A binder for this site on a putative HTH-type transcriptional regulator from Pseudomonadota faced a mixed chemical problem. The target presented positive charges at K50 and R58, polar groups at N51, S54, H77 and N78, and a largely nonpolar patch around L57, L68 and Y80. Covering such a surface means burying the nonpolar part while supplying partners for polar groups that lose their water. All structures here were computed, and each change in binding reflects a model's assessment of the variant's interface rather than a measurement.

Target sequence: MRRTCLKNAKCPVARSLDTVGDWWTLLIVRDALKGACRFGEFQKSLGLAKNILSARLRTMVENGILELQPAADGSPHNEYHLTASGAQLQLVLVALRQWGERNLFEQGEPMMVMLDKESGQPVQRLQLTSQDGRMLTPADVHVKEGAANAPLKKSKQTRARQAR

Starting design, a 72-residue minibinder: GREERIEALEEILKELIEDRGDGDEMYWMIDLIDARRAGDREAFEEYREKLLIFKKDDPERLRLFREYLRLN

Predicted complex (target, then binder):
Amino acid sequence: MRRTCLKNAKCPVARSLDTVGDWWTLLIVRDALKGACRFGEFQKSLGLAKNILSARLRTMVENGILELQPAADGSPHNEYHLTASGAQLQLVLVALRQWGERNLFEQGEPMMVMLDKESGQPVQRLQLTSQDGRMLTPADVHVKEGAANAPLKKSKQTRARQAR
Amino acid sequence: GREERIEALEEILKELIEDRGDGDEMYWMIDLIDARRAGDREAFEEYREKLLIFKKDDPERLRLFREYLRLN
């Protein structure tokens, strides 16, 4: 039984879940962010049957999360690489990780931790801020209908100063 | 009918790939099936060539795939 399709929802969260709302997609992104790019690497990590993993990878390519590249060694194998769009899911995964860390583990339970390579310290908790730098809670925001892709005003000097 | 025979072969071929084939072979087999259904002849020929490479050392998979190709 298939759940209701959300691809035409006005809510960006609901629409995103139509694309990434199964746990295989985000786990594949997690592995790709760690450097996995071959079918066998994903299969070993996730334990999926070939038909299930192939279908998921194919959907992720169709949706622009991954792109195919031929293997550099000339073999007939594929490499599956994150697109710019796919790589943007990194902060989604960090937010999900931090929610899980706070809500799903008991005191003292072994847990995989994310550390800053330079300092060895845990990564700081993600925070929602206003455009003027104030920390926001859920009570501080509201959602209303607007226009997609609202234009941002850009100057040549502002664009030249921005590092990517 | 003919379409039922084609679809039965597609299921058999996917089962053989699952049992002893390559994961990328499965990826391309799904793309091949979709190309057939869409009538995309150029894509079908491309994926056919990729799949032949993966099957060269398995006579049963190759024989069944060639039978499938004759129907398409």

Each trial modified the running best, initially the starting design, and replacements were carried forward only where stated.

Trial 1 made the replacement E18D in the binder's first helix. E18 had rested against target A49 and K50 and hydrogen-bonded to the backbone of K50 and N51. The predicted verdict was detrimental. The model could not place the variant reliably, but aspartate, one methylene shorter, plausibly could not reach that backbone.

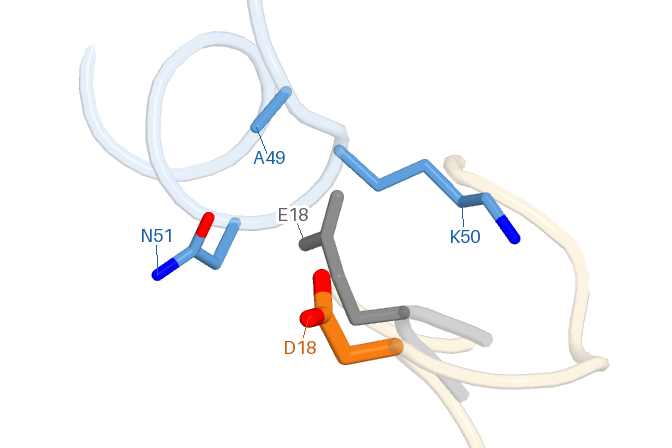
E18D beside target A49, K50 and N51, with the old side chain gray, the new one orange and target residues blue. The close-ups each come from a single predicted structure, whose polar contacts are dashed; a bond that most other predictions lack is treated as absent in the text.

Trial 2 introduced D31E in the second helix, where D31 formed a salt bridge with target R58. The result was a better predicted binder, and it became the running best. E31 kept the bridge and also lay against R58, while binder F54 gained contact with target H77. The extra methylene probably added packing without sacrificing the charge pair.

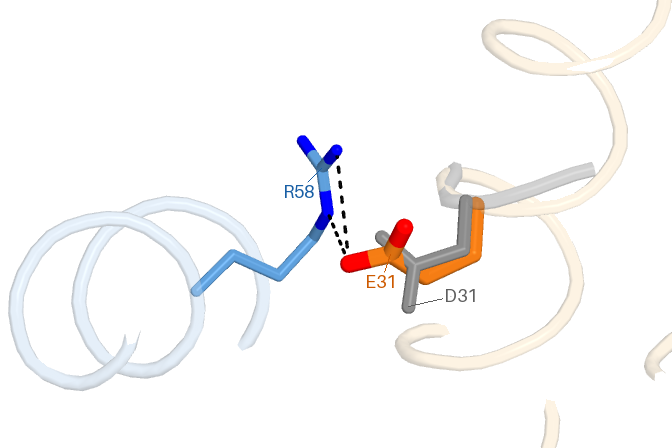
D31E beside target R58.

Trial 3 tested M26E in the second helix, where methionine nestled against target K50, N51 and S54. This variant was predicted to bind far worse. No dependable bound structure emerged. Despite the nearby lysine, stripping water from a carboxylate may have cost more than any attraction repaid.

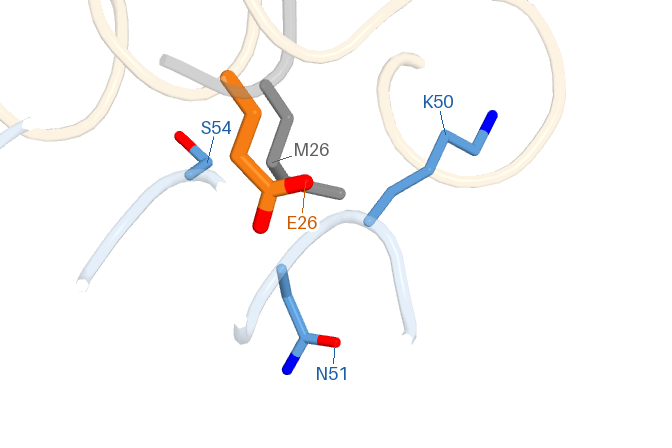
M26E with target K50, N51 and S54.

Trial 4 made D24A near the start of the second helix. D24 had touched target H77 and N78, hydrogen-bonding to H77, Y80 and the N78 backbone. Against the running best, D24A lost heavily on predicted binding. Its placement was uncertain, but a methyl group cannot form those bonds, which suggested that this polar network anchored the binder.

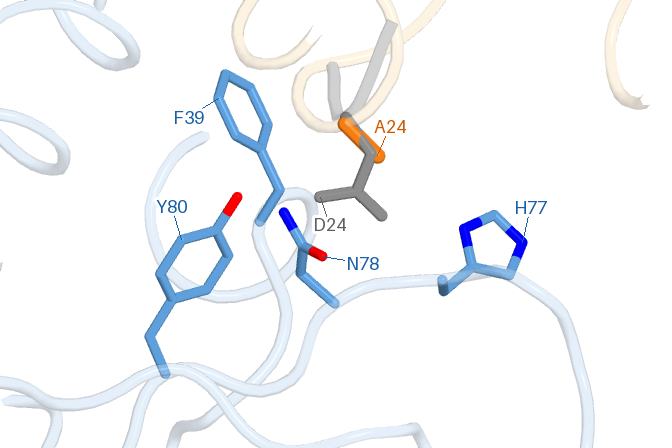
D24A, laid onto the earlier design's pose, with target F39, H77, N78 and Y80.

Trial 5 combined G1S at the binder's N-terminus with R37K in its second helix. Neither original residue touched the target consistently. The computed verdict was beneficial, and both replacements joined E31 in the running best. The new residues also made no lasting contact, and binder F54 lost its touch on target H77. The contacts did not explain the gain, and neither replacement could be credited alone.

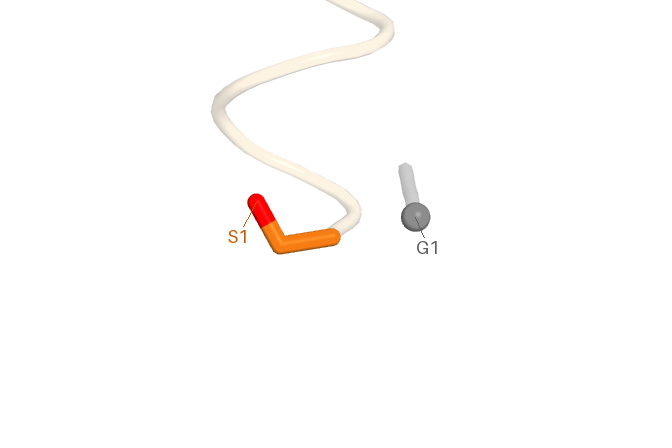
G1S, with no target residue near enough to draw.

Trial 6 tried M26Y, replacing the methionine that lay against target K50, N51 and S54. This gave a poorer predicted binder. Y26 retained N51 and S54 but lost K50, and the backbone of binder Y27 no longer bonded to S54. A rigid ring perhaps followed this surface less well than a flexible chain.

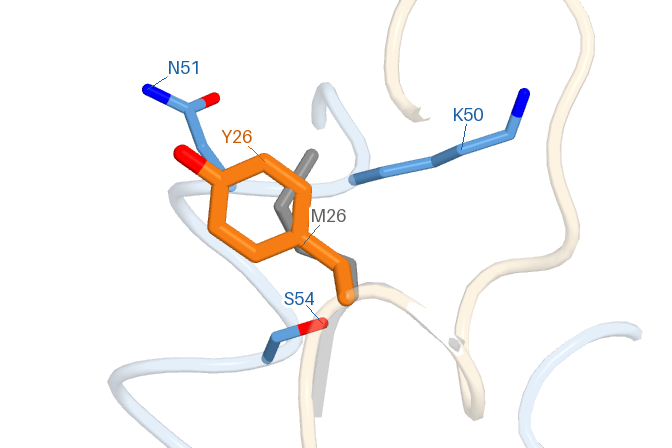
M26Y with target K50, N51 and S54.

Trial 7 made F54I in the third helix, where phenylalanine rested on target P76. The variant was expected to bind much worse. I54 found no consistent contact, and its binder neighbor I53 also lost P76. Aromatic faces stack well on proline rings, and the shorter, branched isoleucine probably could not hold this edge of the interface together.

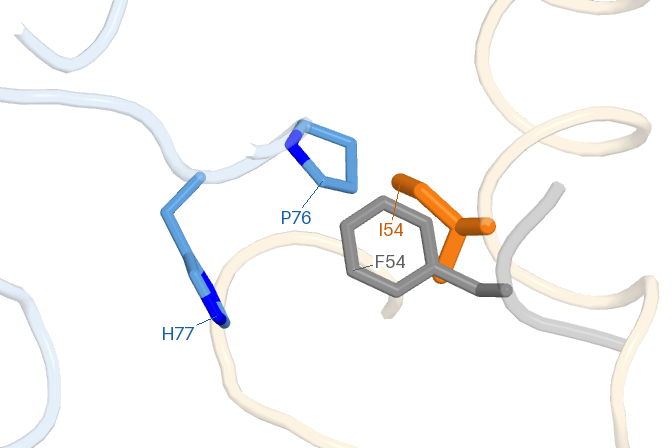
F54I with target P76 and H77.

Trial 8 introduced I17Y in the first helix, where the I17 backbone hydrogen-bonded to target K50. In modelled binding it fell far behind the running best. Y17 only grazed K50, binder D24 and W28 lost hydrogen bonds to target N78, and W28 left target L68. These distant losses suggested that the bulkier ring had shifted the binder's helices or their seating.

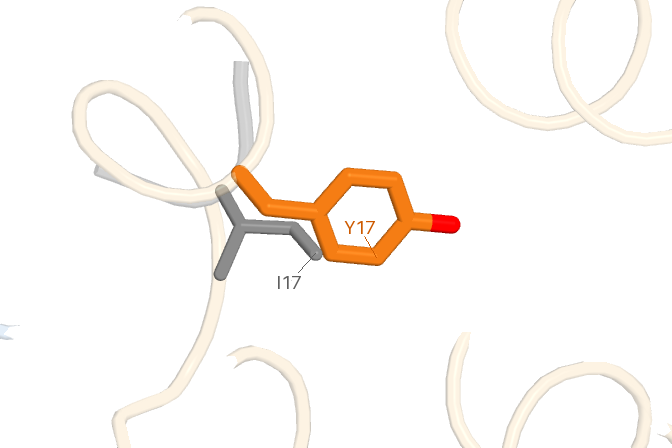
I17Y, with no target residue close enough to show.

Trial 9 tested Y27N in the second helix. Y27 had fitted against target L57, R58, L68 and Y80, with its backbone bonded to S54. The prediction was strongly detrimental. The model settled on no reliable arrangement, but small, polar asparagine presumably could not cover the nonpolar patch.

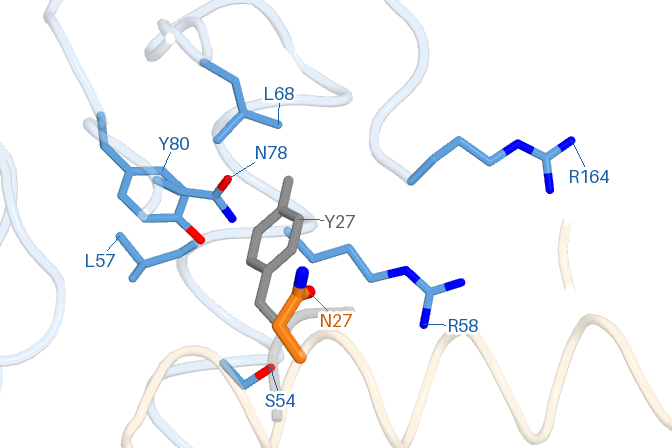
Y27N with target S54, L57, R58, L68, N78, Y80 and R164.

Trial 10 made D22Q in the loop before the second helix, where aspartate only brushed target K50 and H77. The model judged it a poorer binder than the running best. Q22 brushed the same residues, while binder G23 lost its backbone bond to target S54. The contacts explained little, although removing a negative charge near K50 may have mattered.

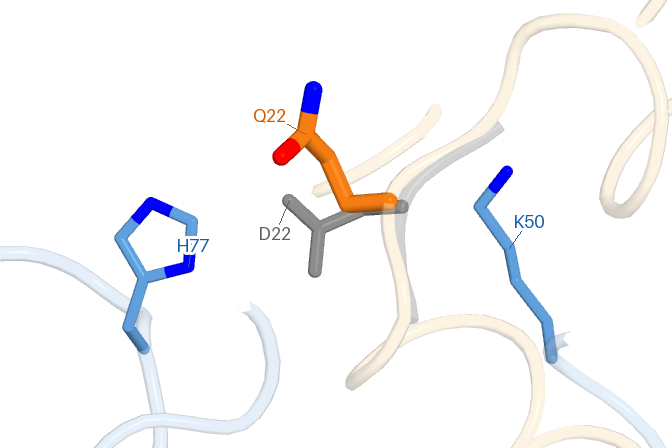
D22Q with target K50 and H77.

Trial 11 tried E18Y, replacing the glutamate that touched target A49 and K50 and bonded to the K50 and N51 backbone. This variant bound far worse in the model. Y18 leaned on N51 and kept its own backbone bond to K50, but glutamate's other contacts vanished. Binder M26 also lost K50, and binder Y27 its bond to target S54. Together with E18D, this suggested that both the carboxylate and its reach mattered.

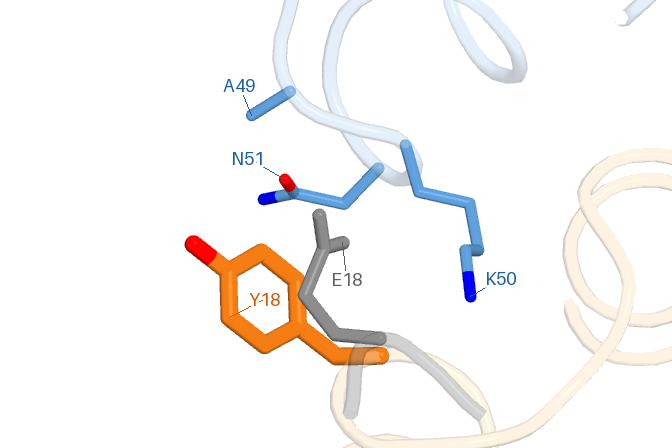
E18Y with target A49, K50 and N51.

Trial 12 introduced Y27M at the tyrosine seated among target L57, R58, L68 and Y80. Against the running best, it lost by a wide margin on computed binding. M27 touched target S54, R58 and Y80 but missed both leucines. Binder D24 loosened its hold on target N78 and binder G23 lost its S54 bond, although binder F54 regained target H77. With Y27N, this implied that the patch needed a broad ring, and that nonpolar character alone was insufficient.

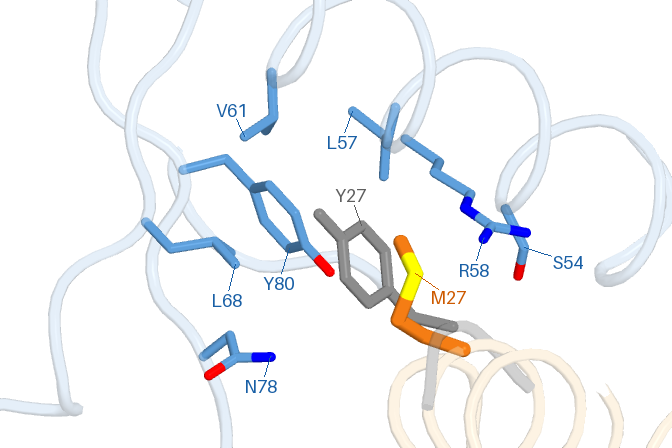
Y27M with target S54, L57, R58, V61, L68, N78 and Y80.

Trial 13 paired D22A with F54M. D22 had skimmed target K50 and H77, and F54 had lain on target P76. The modelled effect was severely detrimental. No trustworthy complex was obtained. Losing the loop charge or the aromatic ring could each have contributed, but their effects could not be separated.

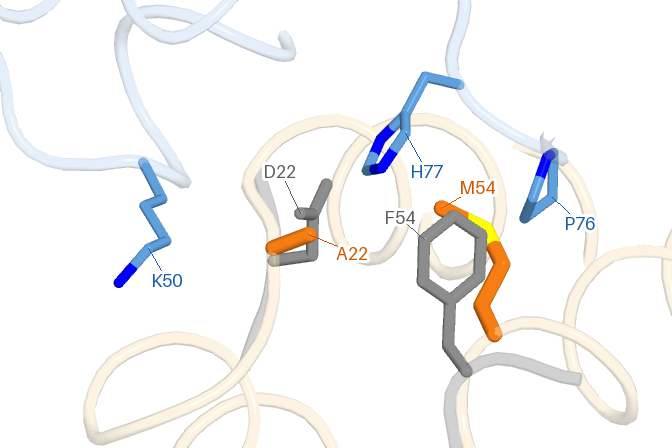
F54M and D22A with target K50, P76 and H77.

Trial 14 made M26H at the methionine spanning target K50, N51 and S54. It yielded a weaker predicted binder. H26 touched N51 and S54 and hydrogen-bonded to S54, but lost K50. Binder G23 and Y27 lost their backbone bonds to S54, and Y27 left target L57. The new bond apparently did not repay the disturbed fit.

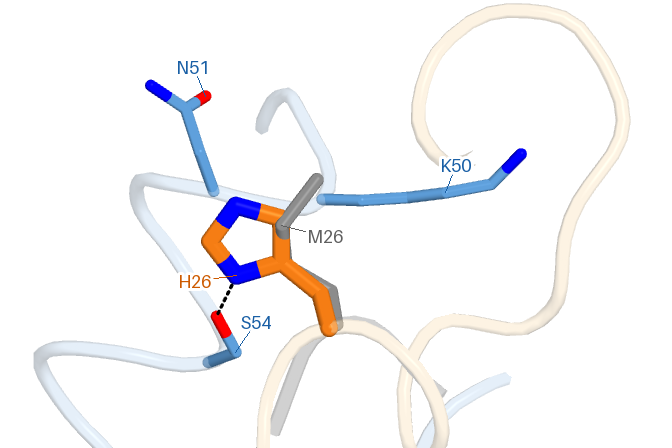
M26H with target K50, N51 and S54.

Trial 15 tested M26R, again where methionine met target K50, N51 and S54. The variant was predicted to bind much worse. R26 kept only N51 and S54, binder E18 left target A49, and the same backbone bonds to S54 disappeared. Binder E31 also came near the like-charged target E62. Both charged replacements at position 26 fared worse than the rings, suggesting a preference for a neutral, flexible chain.

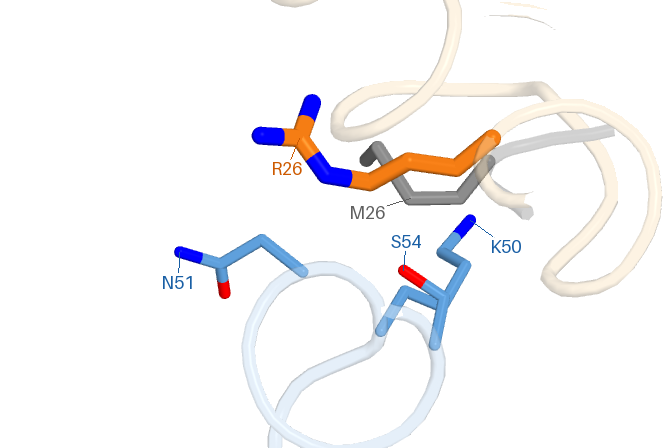
M26R with target K50, N51 and S54.

Trial 16 introduced I30Q in the second helix, where isoleucine rested against target R58. It beat the running best on predicted binding and was kept. Q30 lay against target S54 and R58, hydrogen-bonding to the N51 and S54 side chains and the N51 and A55 backbone. Its amide, both donor and acceptor, probably satisfied polar groups that isoleucine could not, outweighing the loss of the bond from binder G23 to S54.

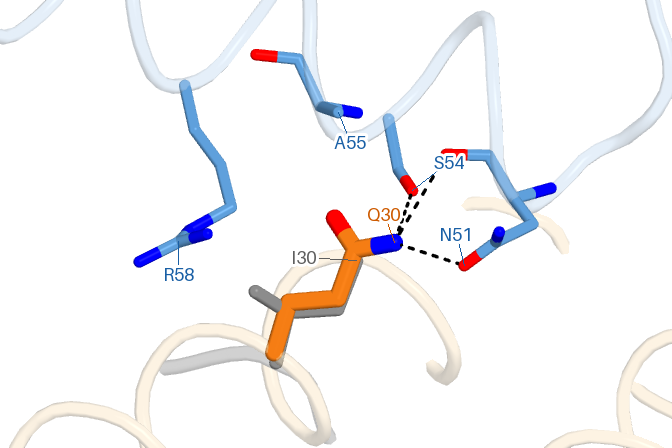
I30Q with target N51, S54, A55 and R58.

The overall best design carried G1S, I30Q, D31E and R37K. Its interface was modelled with confidence, and its predicted binding was far better than that of the starting design.

Final sequence: SREERIEALEEILKELIEDRGDGDEMYWMQELIDARKAGDREAFEEYREKLLIFKKDDPERLRLFREYLRLN

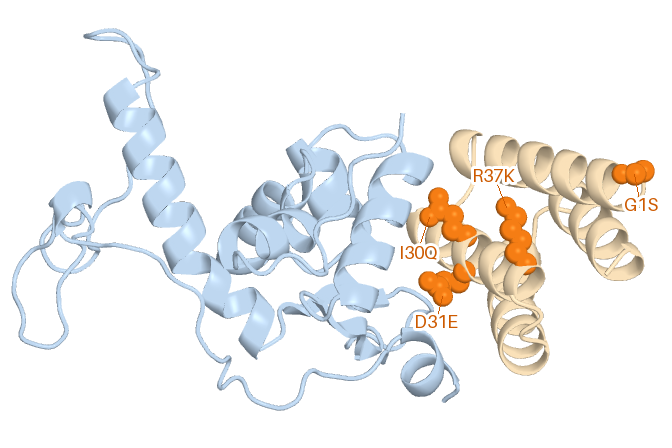
The final complex, with the target pale blue, the binder pale orange and side chains that differ from the start as orange spheres.

The predictions favored an interface built around the binder's second helix: aspartate at 24 for target H77, N78 and Y80, flexible, neutral methionine at 26, aromatic tyrosine at 27 on the nonpolar patch, an amide at 30, and glutamate at 31 for target R58. Binder W28, D34 and I53 also made contacts but were never varied. On the flanks, the model preferred glutamate at 18 to reach the target backbone, phenylalanine at 54 against target P76, isoleucine at 17 and aspartate at 22. It disfavored a shorter or aromatic side chain at 18, added bulk at 17, removing the acids at 22 or 24, charges or rings at 26, and giving up the rings at 27 or 54.